Interviewer: The target is a GyrI-like small molecule binding domain-containing protein from Pseudoalteromonas, possibly just one domain of it.

Target sequence: MFLAHGLWRVYMQPPYAYMSLKGAFNKEGVLAFQDDLRAYAGKFPAHSITYGVVDLSEFEMSTADSIEDTRQYFTGVTQRGLKHVDYVGANVLARHVLTQLWQGTATSITFYANMAELVSQQPQHEGNIKRLVEISFKHPD

Starting binder: SLLRELVRKKLMKYMGKTEEEAEAILDKSEIKVFIMPNPNDPDRPLRFVALLDKDGELILFFKLPDDEESIRKKIKELDQ

Predicted structure:
């Protein structure tokens, strides 16, 4: 297995999961991130996480060889009750890829330019976002 | 070119390619650069890079640093 790359932080407060992705991700990094998400969500009752907020404003790069693994992950979380994801700061290529990956699932998505716009339109997220930004970024291993 | 060197270094660092393997991929691939508005600074548009294989499938994508000096700095960082 090649060395994993990518940085993330995660905060879950049912029914919400909040996360930030930072830097450059490869396949091994995406898989490690997904494993961390599964372990965290596993601390809560089944189907209790129904909304996500994903901050991509510091996301720089991805290799494309993780796309099918990501599609399978998205299918799994939809089956576990995820209803909607708000993406923040996604670049145009990431928006296209994410739209295709969620297509055909019951989970809907929305894109916001930045965190301020998200909080302005969805003020219920303000407190949990403040908690998220205090968490240090996690490195695979 | 400087852009080609940046992409070669990213293939090596993030996809585990040797220099020879990365060069072979680049010879068979297309590097596309595209521009979009910057929501945080309309006077400084963002530039993005996609690397596409011979079939048009995405290999990797990233935000391009704003200027040549920043690109050279990133290349040096990737040598670490």
């Amino acid at each position: 297995m090649f060395l994993a790359h990518g940085l993330w932080r995660v905060y879950m407060q049912p029914p919400y999961a909040y996360m930030s992705l930072k830097g450059a991700f490869n396949k091994e990094g995406v898989l490690a991130f997904q494993d961390d998400l599964r372990a965290y969500a596993g601390k809560f009752p089944a189907h209790s996480i129904t909304y996500g907020v994903v901050d991509l404003s510091e996301f720089e790069m991805s290799t494309a060889d993780s796309i099918e693994d990501t599609r399978q992950y998205f299918t799994g979380v939809t089956q576990r009750g995820l209803k909607h994801v708000d993406y923040v700061g996604a670049n145009v290529l990431a928006r296209h890829v994410l739209t295709q990956l969620w297509q055909g699932t019951a989970t809907s998505i929305t894109f916001y330019a930045n965190m301020a716009e998200l909080v302005s339109q969805q003020p219920q997220h303000e407190g949990n976002i403040k908690r998220l930004v205090e968490i240090s970024f996690k490195h695979p291993d | 070119s400087l852009l080609r060197e940046l992409v070669r270094k990213k293939l090596m660092k993030y996809m585990g390619k040797t220099e020879e393997e990365a060069e072979a991929i680049l010879d068979k691939s297309e590097i596309k650069v595209f521009i979009m508005p910057n929501p945080n600074d309309p006077d400084r548009p963002l530039r993005f890079v996609a690397l596409l294989d011979k079939d048009g499938e995405l290999i990797l994508f990233f935000k391009l640093p704003d200027d040549e000096e920043s690109i050279r700095k990133k290349i040096k960082e990737l040598d670490q």

Designer: All structures and outcomes here are computed predictions, unconfirmed by experiment.

Interviewer: The first round mutates the binder's F to A at position 34, a first-strand residue with no steady target contact. Is that predicted to strengthen binding?

Designer: No, probably neutral. Alanine makes no steady contact either, so the ring seems dispensable in this design. The start remains the running best.

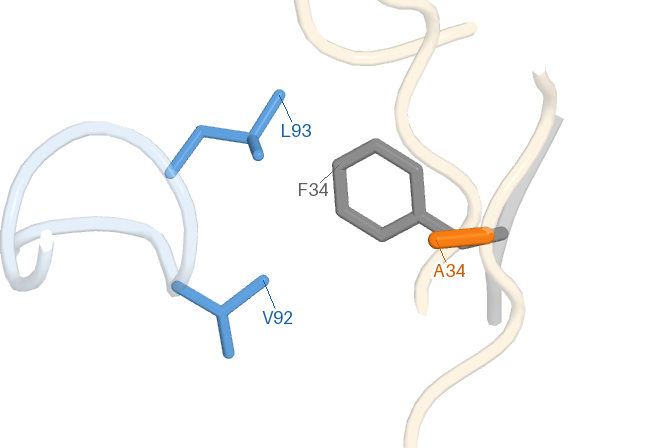
F to A at position 34 near target V92 and L93, with the old side chain gray, the new one orange and target residues blue. These views use one predicted model apiece and draw its polar contacts as dashes; only those that persist from model to model count as bonds in the text.

Interviewer: Is the target expected to be bound less tightly after K to Y at position 74, in the third helix, where lysine grazes target E60?

Designer: No, about equally tightly in the prediction. Tyrosine also just brushes E60, suggesting the charge contributes little here. Lysine stays.

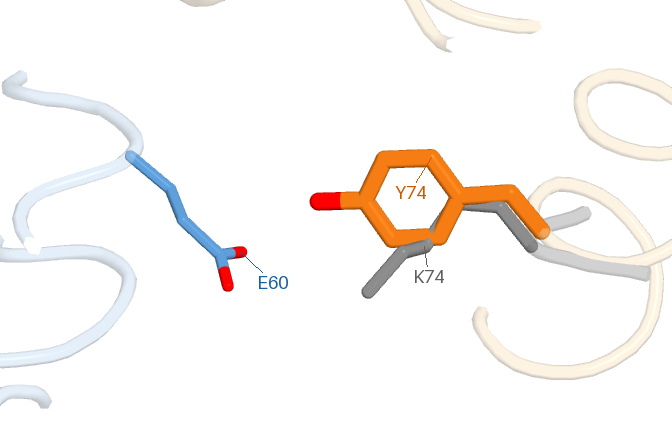
K to Y at position 74, beside target E60.

Interviewer: Loop residue L58 rests against target A64. Does L to S at position 58 favour or disfavour predicted binding?

Designer: It is predicted to disfavour binding, and is dropped. The binder has no reliable placement, perhaps because small, polar serine cannot replace leucine's hydrophobic contact.

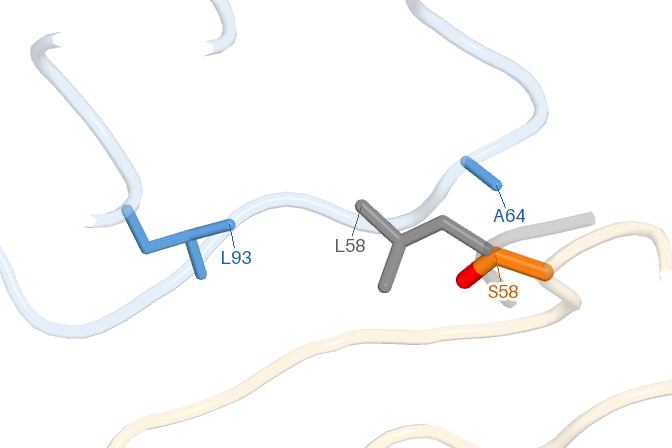
L to S at position 58, with target A64 and L93.

Interviewer: Next come G to V at position 16, N to Y at position 40 and L to S at position 60. In loops, G16 skims target F2 and N40 has no steady contact; third-strand L60 lies against target M61 and T63. Are they predicted to strengthen binding?

Designer: No, the set is expected to weaken it and is discarded. The docking becomes uncertain. Losing leucine's packing is a plausible cause, but no mutation is isolated.

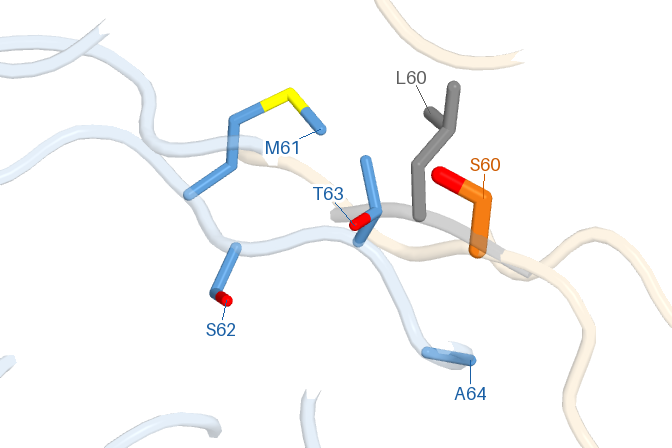
L to S at position 60, with target M61 through A64.

Interviewer: M15, in the first helix, contacts target T63. Is M to Q at position 15 expected to loosen binding?

Designer: Yes, that is the prediction, so methionine stays. No dependable binding arrangement emerges. Glutamine is similar in length but polar, suggesting this spot prefers a nonpolar chain.

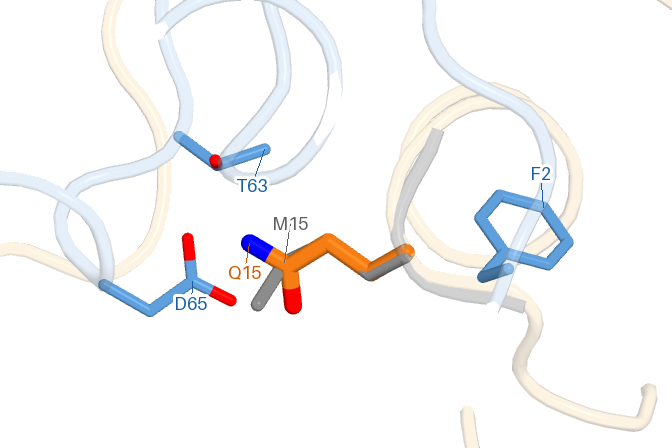
M to Q at position 15, overlaid on the earlier design's pose, with target F2, T63 and D65.

Interviewer: How does F to L at position 62 affect predicted binding? That third-strand ring leans on target M61.

Designer: It is expected to disfavour binding and is not kept. The complex is poorly defined; leucine may lack the reach or shape to cover that methionine.

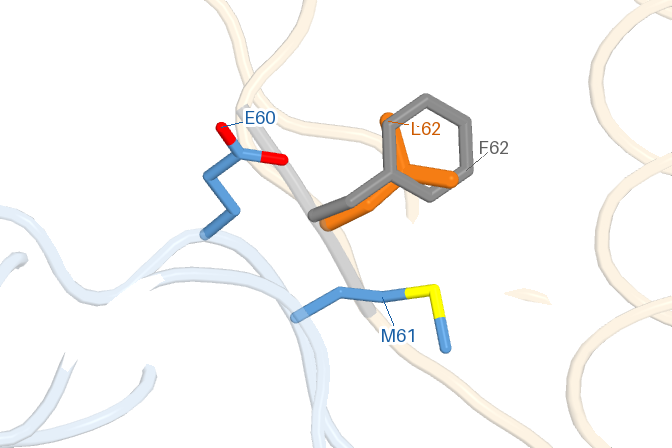
F to L at position 62, with target E60 and M61.

Interviewer: Now take F to I at position 34, L to T at position 58 and L to I at position 60. F34 has no steady partner, while L58 meets target A64 and L60 meets target M61 and T63. Are they expected to strengthen binding?

Designer: No, they are predicted to weaken it, and none is retained. The binder's position is unresolved. All the replacements branch next to the backbone, which might fit poorly, but their effects cannot be separated.

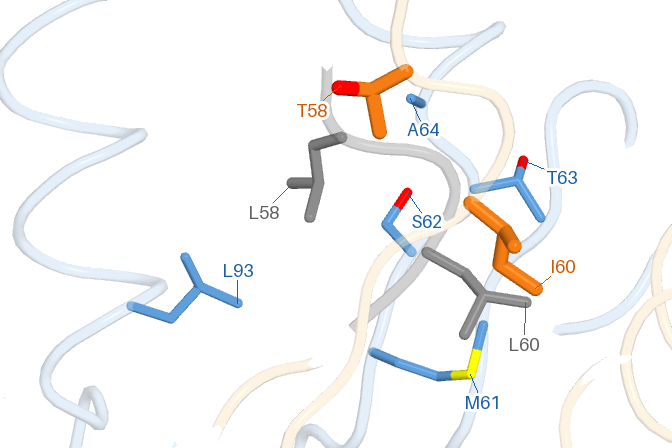
L to I at position 60 and L to T at position 58, with target M61 through A64 and L93.

Interviewer: This round combines Y to F at position 14, F to L at position 48 and F to L at position 61. First-helix Y14 touches target H5, A24 and M61 and hydrogen-bonds to N26 through a backbone group. Second-strand F48 touches target N91. Third-strand F61 packs against target S62 and L93 and pairs backbones with S62. Will the modelled binding be looser?

Designer: Yes, looser by prediction, and the start stands. No convincing complex forms. Each mutation trims an interface side chain, so any could be responsible.

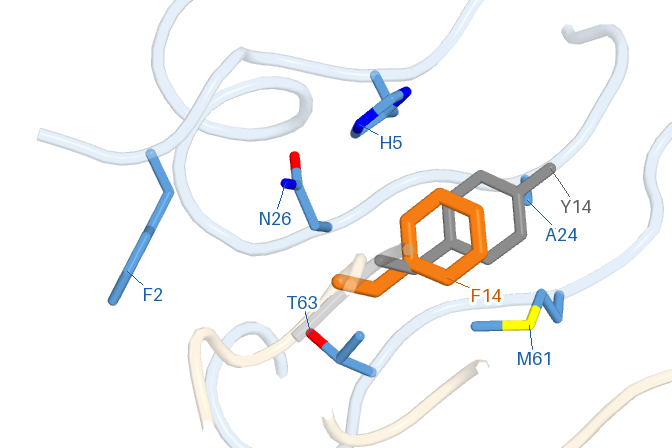
Y to F at position 14, with target H5, A24, N26 and M61.

Interviewer: What about F to M at position 61 alone, replacing the ring against target S62 and L93?

Designer: It is predicted to disfavour binding and is set aside. The docking is unreliable. Methionine is hydrophobic too, so the ring's flat, rigid shape probably matters.

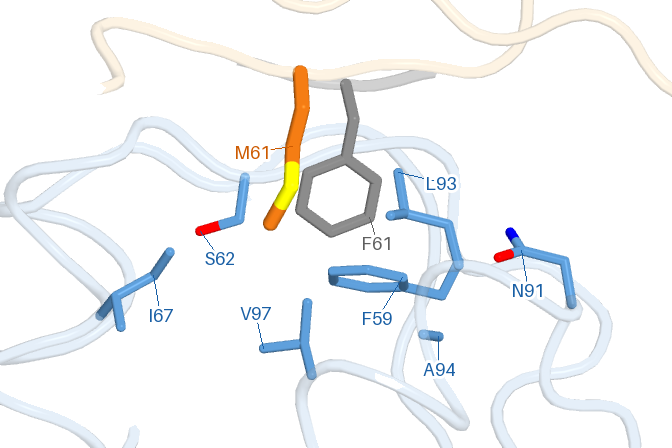
F to M at position 61, with target F59, S62, L93 and A94.

Interviewer: Is Y to L at position 14, the tyrosine contacting target H5, A24, N26 and M61, predicted to strengthen binding?

Designer: No, it is expected to weaken it, so tyrosine stays. The placement is doubtful; leucine may fill this site less fully.

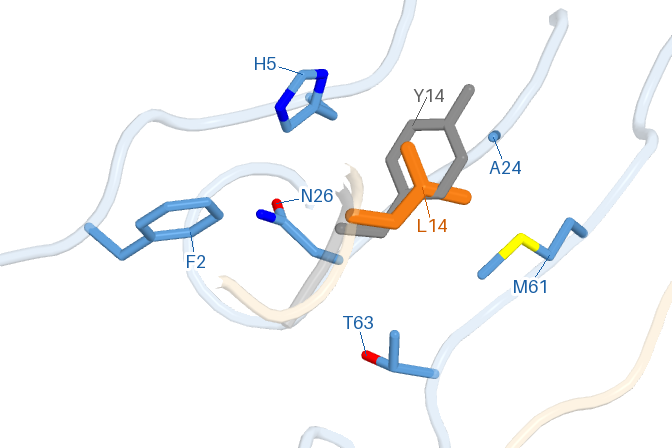
Y to L at position 14, overlaid on the earlier design's pose, with target H5, A24, N26 and M61.

Interviewer: Next are E to D at position 23, D to N at position 41 and L to M at position 60. Second-helix E23 and loop D41 have no steady contacts; L60 touches target M61 and T63. Is the target expected to be held less tightly?

Designer: No, far more tightly in the prediction, making this the running best. Binder M60 touches target M61 without T63, and binder F61 gains target A94. D23 and N41 still have no steady partners. Flexible methionine may let the strand settle better, but the credit belongs to the set.

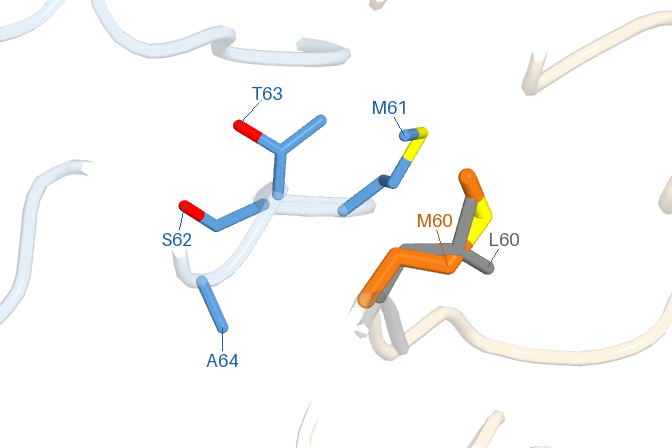
L to M at position 60, with target M61 through A64.

Interviewer: F48 now lies against target N91, V92 and L93. Is F to V at position 48 expected to favour or disfavour binding?

Designer: It strongly favours predicted binding and becomes the running best. Valine keeps N91 and L93, and binder M36 gains N91, although binder K13 loses its backbone hydrogen bond to target H5. A compact residue that suits strands may let the surfaces fit more closely.

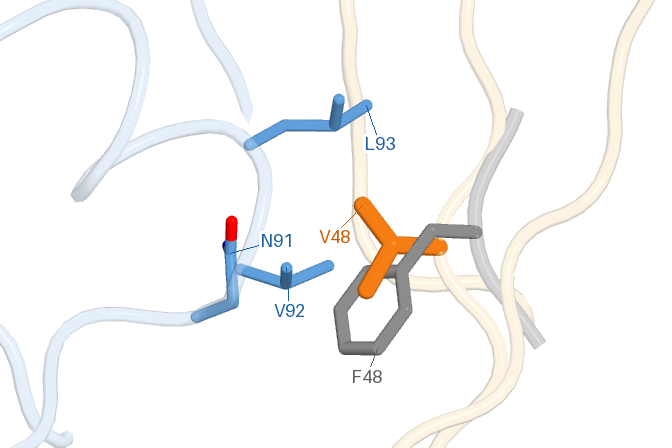
F to V at position 48, with target N91, V92 and L93.

Interviewer: Y14 retains target H5, A24, N26 and M61. Is Y to Q at position 14 expected to strengthen binding?

Designer: No, it is predicted to weaken it greatly and is rejected. No trustworthy docking remains. Hydrogen-bonding ability apparently cannot substitute for tyrosine's broad ring.

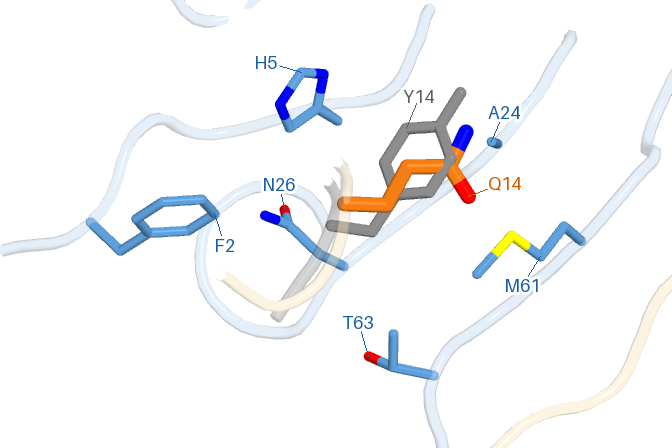
Y to Q at position 14, overlaid on the earlier design's pose, with target H5, A24, N26 and M61.

Interviewer: Will the modelled binding loosen after V to K at position 48, where valine meets target N91 and L93?

Designer: Yes, the predicted loss is large, so valine stays. Lysine keeps only N91, and binder F34 loses the contact it has acquired with L93. A long, charged chain probably suits that hydrophobic patch poorly.

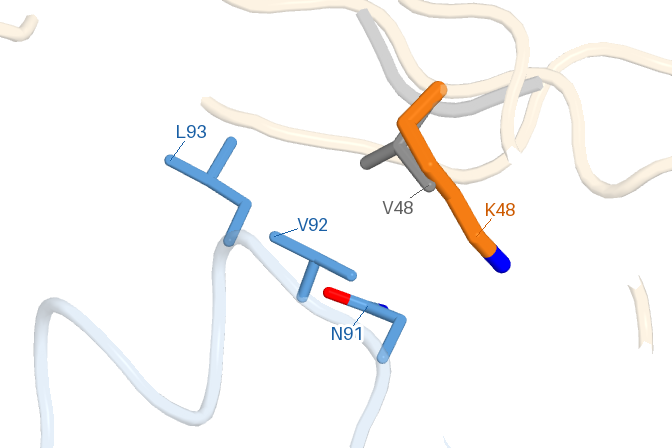
V to K at position 48, with target N91, V92 and L93.

Interviewer: Second-strand A50 only brushes target L93. Is A to F at position 50 expected to favour binding?

Designer: It strongly disfavours predicted binding and is dropped. The ring does reach L93, binder L46 gains target N91, and K13 recovers its bond to target H5. But binder F34 loses L93, while M36 and V48 lose N91. The bulk seems to push its neighbours off the target.

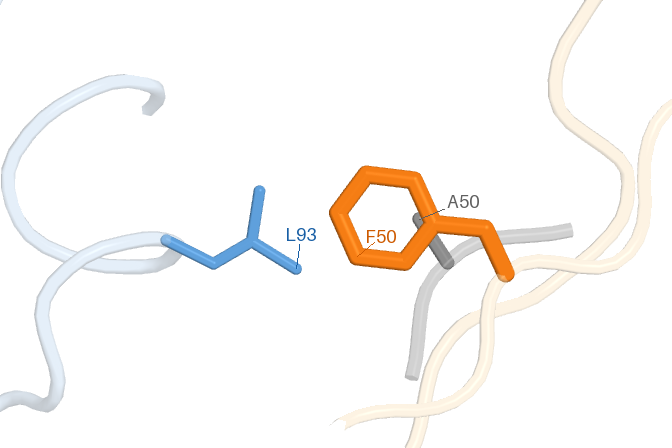
A to F at position 50, beside target L93.

Interviewer: First-strand M36 sits against target N91 and V92. Is M to E at position 36 predicted to strengthen binding?

Designer: Yes, it is, and it becomes the running best. Glutamate keeps both contacts, hydrogen-bonds to the V92 backbone and forms a salt bridge with target R95. It appears to preserve the packing while offering a charge that this helix can pair with.

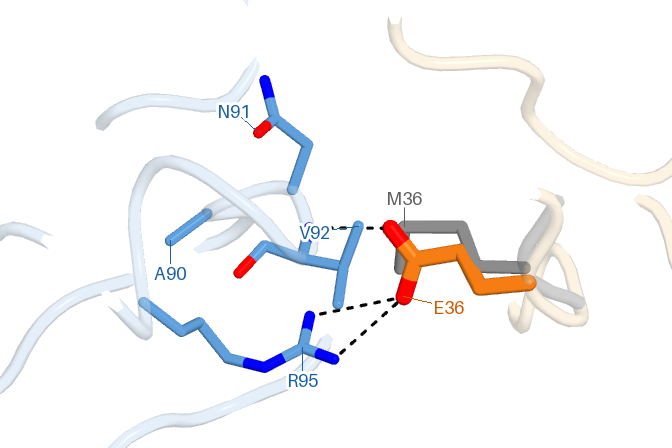
M to E at position 36, with target N91, V92 and R95.

Interviewer: F61 now touches target F59, S62, L93 and A94, pairing backbones with S62. Is F to Y at position 61 expected to loosen binding?

Designer: No, predicted binding is about equally tight, and phenylalanine stays. Tyrosine preserves those contacts and adds target V97. The shared ring seems to do the work.

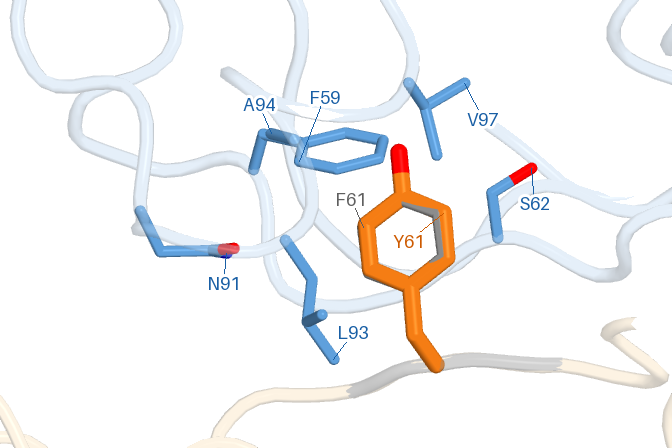
F to Y at position 61, with target F59, S62, L93, A94 and V97.

Interviewer: Does F to M at position 62, the ring on target M61, favour or disfavour the modelled binding?

Designer: It does neither in the prediction, so the running best is unchanged. Methionine keeps the contact. Its reach may serve better than leucine's, though leucine was tried in an earlier design.

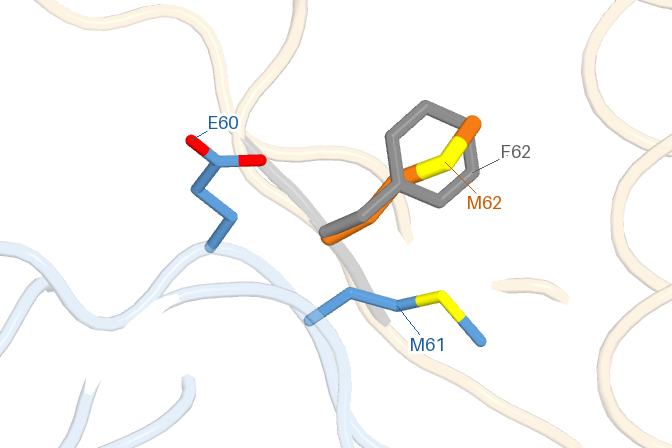
F to M at position 62, with target E60 and M61.

Interviewer: Consider Y to L at position 14, G to I at position 16 and F to Y at position 61. Y14 contacts target H5, A24, N26 and M61; G16 grazes target F2; F61 meets target F59, S62, L93 and A94. Are these mutations predicted to strengthen binding?

Designer: No, they are expected to weaken it greatly and are not kept. L14 retains tyrosine's partners, I16 packs against F2 and Y61 adds V97, while binder K10 loses target M61. These contacts hardly explain so large a drop. Y61 alone is neutral, so suspicion falls on losing the ring at 14, the flexible glycine at 16, or both.

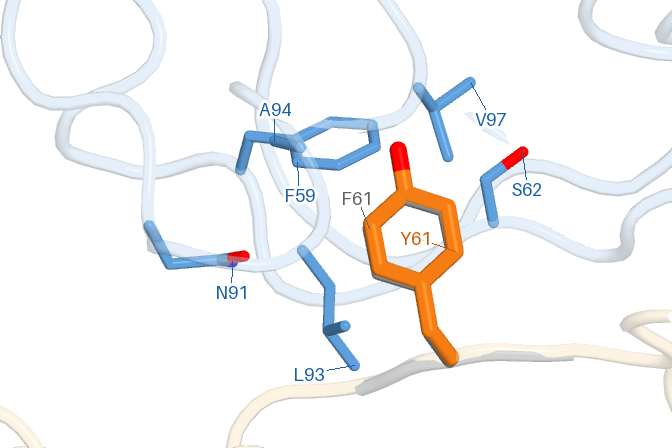
F to Y at position 61, with target F59, S62, L93, A94 and V97.

Interviewer: Which design is best overall?

Designer: The one carrying E to D at position 23, M to E at position 36, D to N at position 41, F to V at position 48 and L to M at position 60. It is predicted to bind far better than the start, with a confidently modelled interface.

Final binder: SLLRELVRKKLMKYMGKTEEEADAILDKSEIKVFIEPNPNNPDRPLRVVALLDKDGELIMFFKLPDDEESIRKKIKELDQ

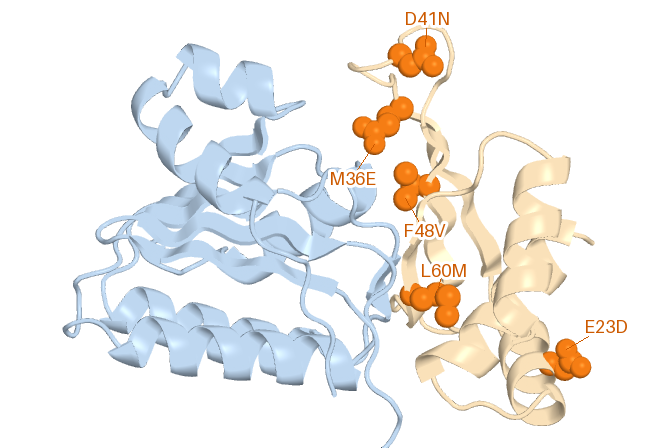
The final complex, with the target pale blue, the binder pale orange and side chains that differ from the start as orange spheres.

Interviewer: What does this target want from a binder?

Designer: The predictions favour a strand paired with its own: binder I59, F61 and K63 make backbone hydrogen bonds to target A64, S62 and E60. Around that pairing, they favour tyrosine at binder position 14, an aromatic ring at 61, leucine at 58, methionine at 15 and phenylalanine or methionine at 62. Methionine at 60 is supported only as part of a set.

Against the target's N91 to R95 stretch, they favour compact, hydrophobic valine at binder position 48, small alanine at 50 and glutamate at 36 to meet R95. They disfavour losing the rings at 14 or 61, polar replacements at 15 or 58, lysine at 48 and bulk at 50. An added contact does not by itself improve predicted binding, especially when it displaces its neighbours.